The starting design is a nanobody that sits against a DUF6678 family protein from Flavobacteriaceae, possibly a single domain of it.

Target sequence: MTKKSELYQIRKKEIRDSRIKETRNFIRSKSFSSLMNNHKWFQIFELIEEQQSEFELKTVRSFEIRKADSILELEKSSILIDNSGEFIEFLELEQITLKNTSELKSELNNLNVDFYEESDKIKIRGYSK

Starting nanobody: DVQLVESGGGSVQAGGSLRLSCAASGKTSSINFMGWFRQAPGKEREGVAAGIVGHDKTYYADSVKGRFTVSLDNAENTVYLQMNSLKPEDTALYYCAAIVIPPGHVGKPEYQDYWGQGTQVTVSS

In silico complex, binder last:
């Protein structure tokens, strides 16, 4: 039991390290520039937890649009969880899409977060392409 | 370390109900997720339901949605699985699992940090 549990934890760490490395390599290969850091992402998720029940996200290595619940973050970590139960590193976030409200825009301006408006939606990008 | 102990398994007729419990002990303050998996004879272990410690968010396999309910008692470090409208296809060894260290996926066996010993659920037709 204990030895088996240790093996699972080692494999889990290896999977995470590999995923982070692949993501960084992908970003480098595309010459993407980061627009965000973990602290600013954390501030945004704290802000939308009060205002938005659900949002959409896209990761840099996938075309899939995912839904996530704004309540979910792990304290002092750089991870959120989408509605399928998958952990997503903040460094993987290409874009999130939120409901457009004047309150949200005011708070994003206070945080110096750049955003794009599309009708009833606001988009926040983690990278410039 | 964390220890997980399941209870509440047993035999029931189709359409019946069972309630599973899983108590966590040890360094439980580090647990982020607790959930349930099952393994039927000849099949791979699959995710059933999971909850996030400290939040109201839950996750379910499609095959159990609407019939099973997972809940967490954070004060007792215990996760429950209420199983209603049981079918013979639900017959399996049910395992409690927990995630301490990200990354992961709450429904995939390879991402769980700790496992219980399992409790048998048998549903007869």
């Amino acid at each position: 039991m204990t030895k088996k549990s240790e093996l699972y934890q080692i494999r889990k760490k290896e999977i995470r390290d590999s995923r982070i490395k692949e993501t960084r390599n992908f970003i480098r290969s595309k010459s993407f520039s980061s627009l965000m850091n973990n602290h600013k992402w954390f501030q945004i998720f704290e802000l939308i937890e009060e205002q938005q029940s659900e949002f959409e996200l896209k990761t840099v290595r996938s075309f899939e649009i995912r839904k996530a619940d704004s309540i979910l973050e792990l304290e002092k970590s750089s991870i959120l969880i989408d509605n399928s139960g998958e952990f997503i590193e903040f460094l993987e976030l290409e874009q999130i899409t939120l409901k457009n409200t004047s309150e949200l825009k005011s708070e994003l301006n206070n945080l110096n977060v750049d955003f794009y408006e599309e009708s009833d939606k606001i988009k926040i990008r983690g990278y410039s392409k | 370390d964390v220890q997980l102990v399941e209870s509440g398994g047993g035999s029931v007729q189709a359409g019946g109900s069972l309630r599973l419990s899983c108590a966590a002990s040890g360094k439980t303050s580090s647990i982020n997720f607790m959930g349930w998996f099952r393994q039927a004879p000849g099949k791979e272990r699959e995710g059933v339901a999971a909850g996030i410690v400290g939040h109201d968010k839950t996750y379910y396999a499609d095959s159990v949605k609407g019939r099973f309910t997972v809940s967490l008692d954070n004060a007792e470090n215990t996760v429950y699985l209420q199983m209603n409208s049981l079918k013979p296809e639900d017959t399996a060894l049910y395992y409690c699992a927990a995630i301490v260290i990200p990354p992961g996926h709450v429904g995939k066996p390879e991402y769980q940090d700790y496992w219980g010993q399992g409790t048998q659920v048998t549903v007869s037709s």

Numbering runs sequentially along each chain, without an antibody scheme. The nanobody's CDR3 stretches from the target helix bearing Lys12 and Arg16 to the target segment from Ser84 to Phe87. CDR1 and CDR2 lie nearby, around target Leu72, Leu74 and Ile81. Every structure and ranking here comes from computation, and none from measurement. In each candidate, the changed residues belong to the nanobody.

Pro103 in CDR3 rests against target Arg16. What does P103S do?

Result: The candidate ranks far higher than the start and becomes the running best. Ser103 still meets Arg16, while binder Ile52 loses its packing against target Leu72. These contacts do not explain the gain; perhaps removing the proline ring lets the loop settle more comfortably.

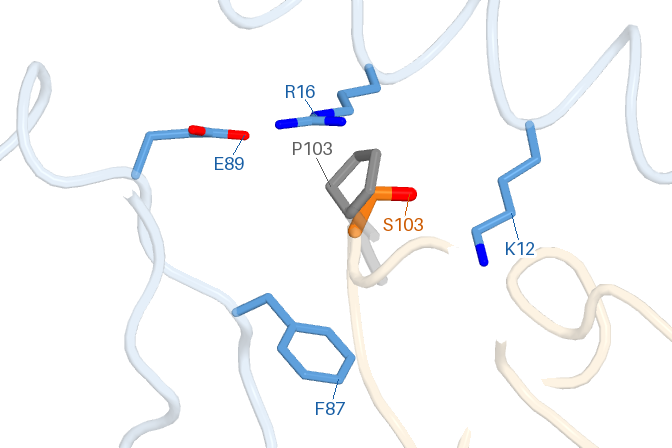
P103S beside target Lys12, Arg16, Phe87 and Glu89, with the old side chain gray, the new one orange and target residues blue. The close-ups each come from a single predicted structure, whose polar contacts are dashed; only those that persist from model to model count as bonds in the text.

Pro102 nestles among target Leu74, Ile79 and Phe87, while Gln112 only grazes target Tyr8. How does P102F/Q112W fare?

Result: It ranks far lower than the running best, and the complex cannot be modelled reliably. Phenylalanine may crowd the proline's hydrophobic niche, but the bulky tryptophan could also be responsible.

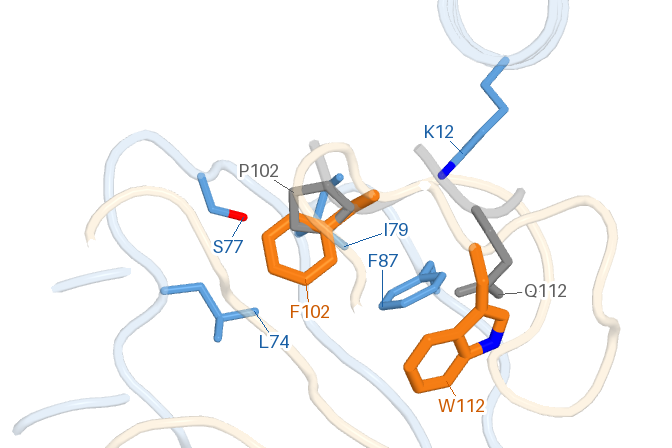
P102F/Q112W with target Lys12, Leu74, Ile79 and Phe87.

Ile52 brushes target Ile81. His105 hydrogen-bonds to the backbone of target Ser84 and lies against Gly85 and Glu86. What happens with I52L/H105L?

Result: This pair ranks much lower. Leu52 finds no lasting partner, and Leu105 keeps the packing but loses the hydrogen bond. Added contacts from binder Tyr111 to target Lys12 and binder Asp113 to target Gln9 evidently do not compensate.

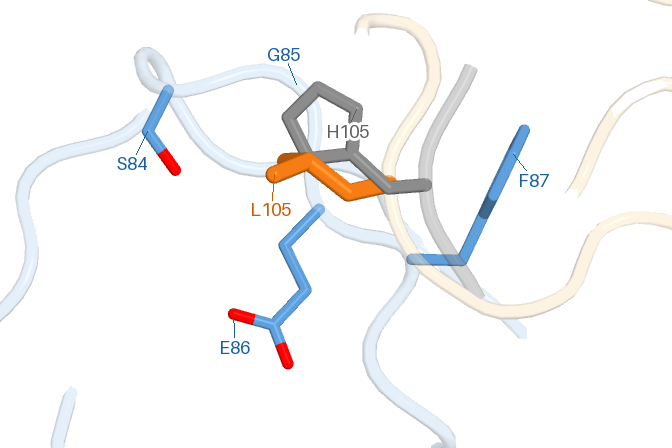
H105L beside target Ser84, Gly85, Glu86 and Phe87.

And H105L alone, replacing the histidine that bonds to target Ser84 while leaving Ile52 in place?

Result: It too ranks far lower than the running best, this time without a dependable docked structure. The change at 105 is therefore enough for a large loss, probably because leucine's side chain cannot hydrogen-bond.

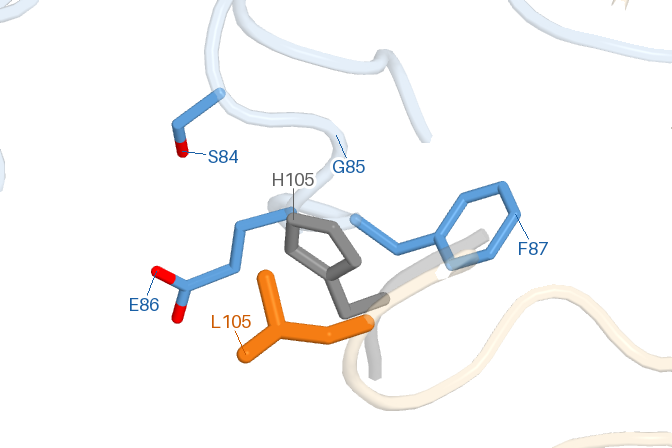
The single change H105L, with target Ser84 through Phe87.

Val106 touches target Ile81, Gly85 and Phe87, and its backbone hydrogen-bonds to that of Gly85. What follows from V106P?

Result: The design ranks far lower, and its placement on the target is uncertain. Proline has no amide hydrogen to donate and restricts the backbone, so it likely disrupts the pairing with Gly85.

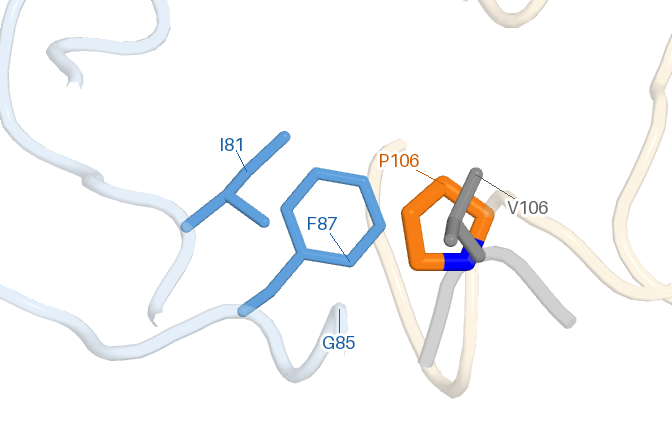
V106P with target Ile81, Gly85 and Phe87.

Gly104 makes a backbone-to-backbone hydrogen bond with target Phe87. Where does G104D land?

Result: It ranks far lower, with no trustworthy model of the complex. Glycine allows a close approach and unusual backbone angles, and a side chain here may interfere with either.

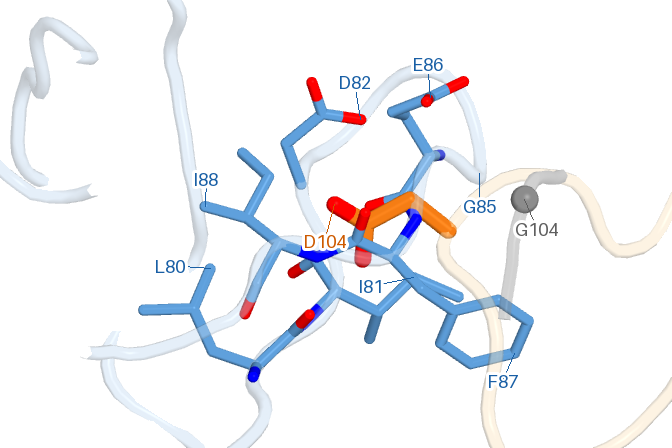
G104D laid onto the earlier design's pose, near target Ile81, Gly85, Glu86 and Phe87.

His55 in CDR2 skims target Ile71, Leu72 and Glu73, and Gly107 in CDR3 has no consistent target contact. What about H55R/G107L?

Result: The pair ranks higher, and both changes join the running best. Arg55 forms a salt bridge with target Glu49, and binder Phe33 gains contact with target Leu72. Leu107 still has no steady partner. The long, positive arginine reaching an acid is a plausible cause, although an effect of leucine on loop shape cannot be excluded.

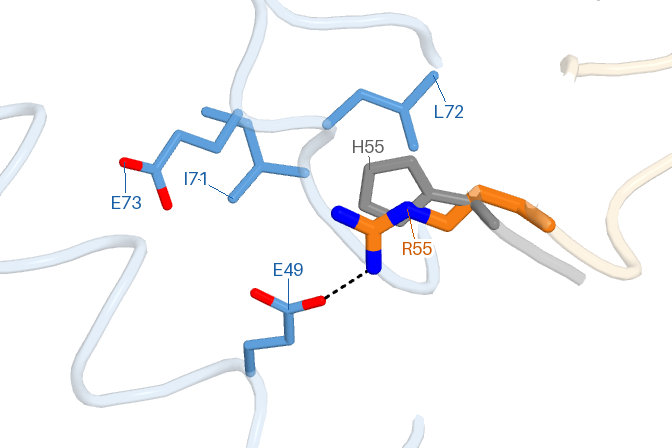
H55R with target Glu49, Ile71, Leu72 and Glu73.

In CDR3, Ile101 and Tyr111 both hydrogen-bond through their backbones to target Lys12, and Tyr111 also leans on target Ile15. How does I101N/Y111F compare?

Result: It ranks higher and takes over as the running best. Both backbone bonds persist, and Phe111 lies against Lys12 as well as Ile15. A ring without a hydroxyl may better suit the hydrocarbon parts of these side chains, but the share due to Asn101 is unknown.

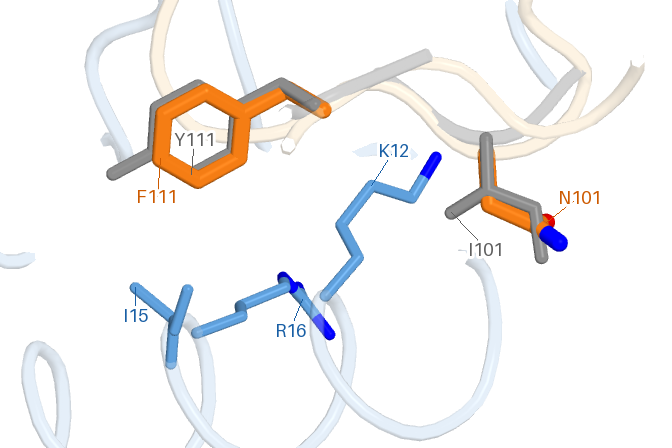
I101N/Y111F beside target Lys12, Ile15 and Arg16.

Phe33 in CDR1 covers target Leu72, Ile81 and Phe87, while Ser103 touches target Arg16. What does F33V/S103T bring?

Result: The candidate ranks lower. Val33 scarcely reaches Phe87, and binder Val106 loses target Ile81. Thr103 meets target Lys12 and Arg16, binder Tyr59 gains a hydrogen bond to the backbone of target Asp82, and binder His105 adds packing on target Ser84. Thinner coverage of the hydrophobic patch may outweigh these additions, though neither change is tested alone.

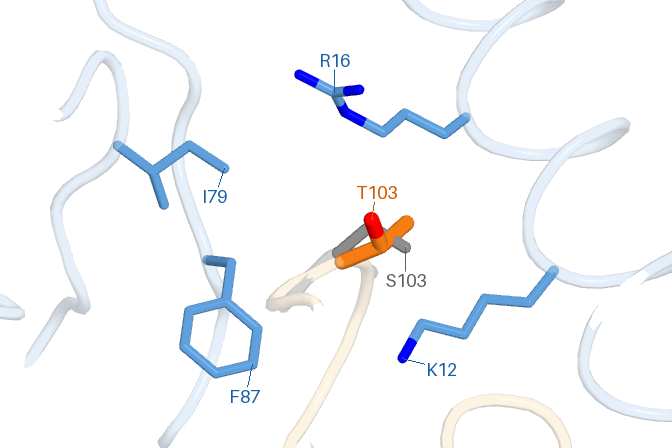
S103T with target Lys12, Arg16, Ile79 and Phe87.

Pro102 now sits against target Leu72, Leu74 and Phe87, and His105 still bonds to target Ser84 beside Gly85 and Glu86. Where does P102L/H105Y rank?

Result: Far lower than the running best. Leu102 keeps Phe87 but trades both target leucines for Ile79. Tyr105 touches and hydrogen-bonds to Glu86, giving up Ser84 and Gly85, while binder Ser103 picks up target Lys12. Either larger side chain may disturb the loop's fit.

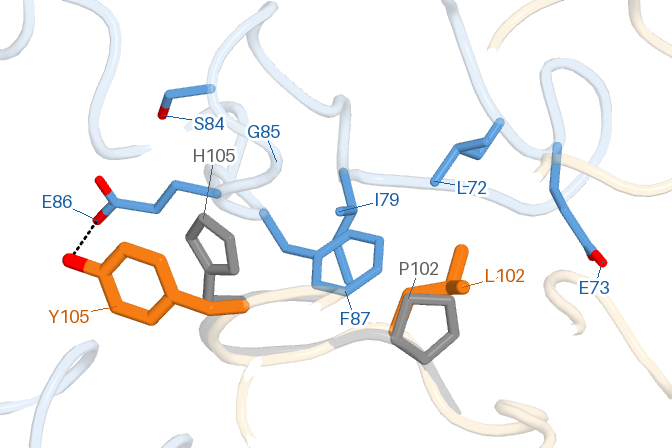
P102L/H105Y with target Leu72, Ile79, Ser84, Glu86 and Phe87.

Ser103 contacts target Arg16, and Val106 pairs with target Gly85 while touching Ile81 and Phe87. What is the effect of S103R/V106T?

Result: This design ranks much lower. Thr106 preserves valine's contacts, but Arg103 leaves Arg16 and only brushes Phe87. Binder Asn101 and Phe111 lose their backbone bonds to target Lys12, although binder Arg45 is no longer near the like charge of target Lys4. The positive helix may repel Arg103, and threonine's hydroxyl may be ill suited to its hydrophobic neighbours.

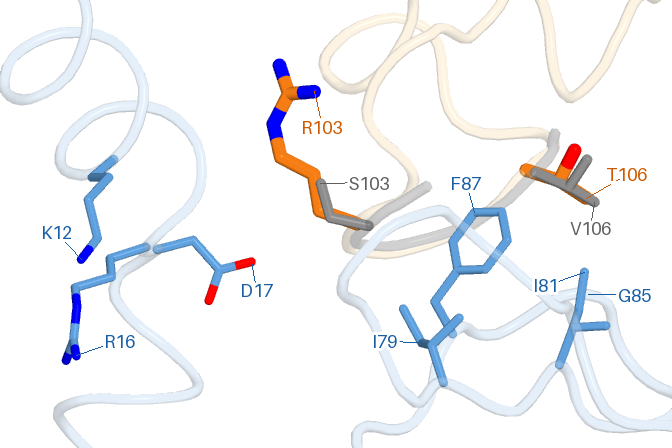
S103R/V106T with target Lys12, Arg16, Ile81, Gly85 and Phe87.

Return to Phe33, on target Leu72, Ile81 and Phe87, and Ser103, on target Arg16. How does F33I/S103W do?

Result: It ranks lower. Trp103 spreads across target Lys12, Ile15, Arg16 and Arg19 and hydrogen-bonds to Glu89. Ile33, however, retains only Phe87, binder Ile99 loses target Phe87, and binder Val106 loses target Ile81. Gains along the helix seem not to repay losses on the hydrophobic patch, though the two changes cannot be separated.

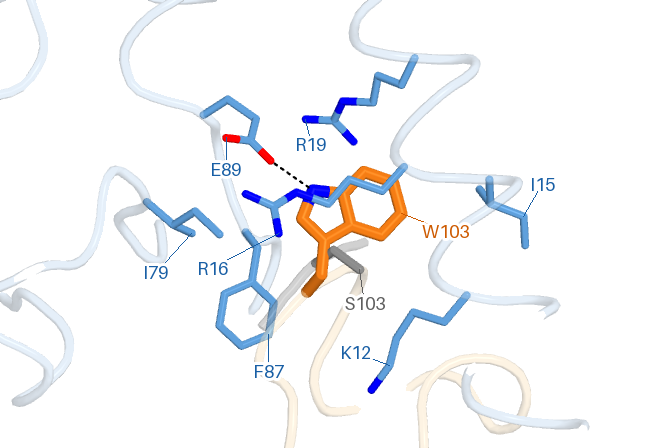
S103W with target Lys12, Ile15, Arg16, Arg19 and Glu89.

Gly104 meets target Phe87 backbone to backbone. What if the change is G104R?

Result: The candidate ranks far lower. Arg104 keeps that bond and adds a salt bridge to target Glu86, but it presses against the positive target Arg19, and binder Ile99 loses Phe87. Repulsion may contribute, yet aspartate also fares badly here, so losing glycine is the likelier common cause.

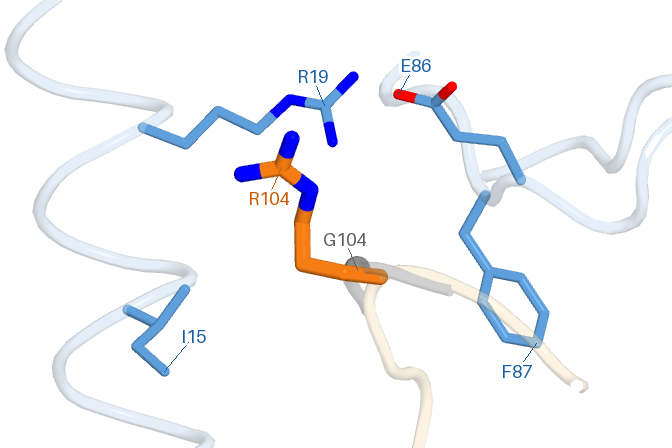
G104R with target Ile15, Arg19, Glu86 and Phe87.

Take the same glycine, bonded to target Phe87, together with Pro109, which lightly touches target Tyr8. What comes of G104A/P109R?

Result: The pair ranks far lower. Ala104 retains the backbone bond, Arg109 just grazes Tyr8, and binder Ser103 gains target Lys12, so the contacts offer little explanation. A need for glycine would fit, but so would a cost from replacing Pro109.

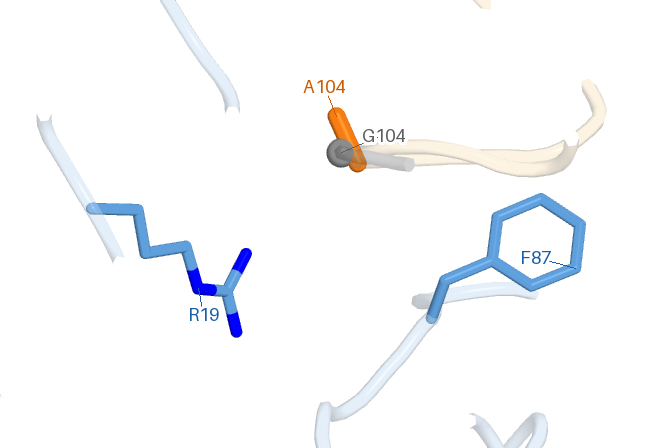
G104A beside target Arg19 and Phe87.

Ser103 lies against Arg16 on the target's positively charged helix. How does S103D turn out?

Result: It ranks lower, even though Asp103 keeps the Arg16 contact and adds a salt bridge with target Arg19. The contacts do not account for this; stripping water from the carboxylate may cost more than the bridge returns.

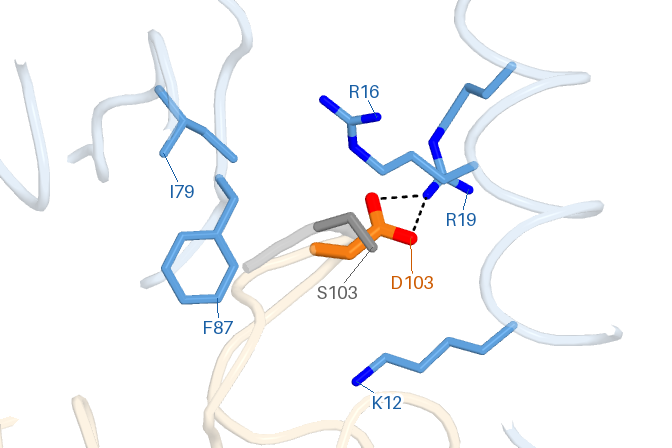
S103D with target Lys12, Arg16, Arg19 and Phe87.

The best design overall carries H55R/I101N/S103's parent change P103S together with G107L/Y111F. It ranks far higher than the start, and its interface is predicted with confidence.

Final nanobody: DVQLVESGGGSVQAGGSLRLSCAASGKTSSINFMGWFRQAPGKEREGVAAGIVGRDKTYYADSVKGRFTVSLDNAENTVYLQMNSLKPEDTALYYCAAIVNPSGHVLKPEFQDYWGQGTQVTVSS

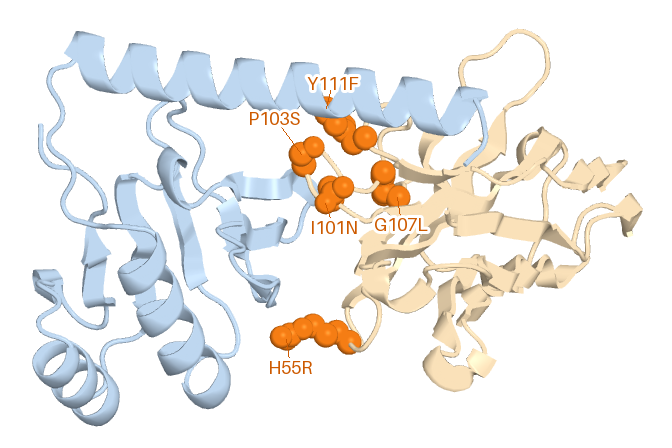
The whole final complex, with the target pale blue, the binder pale orange and side chains that differ from the start as orange spheres.

What, then, does this target want from a binder? The predictions favor a CDR3 that follows target Ser84 to Phe87 closely, with glycine at binder position 104, a hydrogen-bonding histidine at 105 and a nonpolar valine at 106 whose backbone is free to pair. Over the neighbouring hydrophobic patch they favor the binder's broad Phe33 and compact Pro102, though that evidence comes from paired changes.

Along the target helix, the preferred binder has a small, neutral serine at 103, with Asn101 and Phe111 offering their backbones to target Lys12. In CDR2, Arg55 reaches target Glu49, a change favored together with Leu107.

The predictions argue against proline at 103 or 106, leucine at 105, charged side chains at 103 or 104 and, less certainly, a smaller residue at 33. They favor preserving the loop's close fit over adding bulk or salt bridges within it.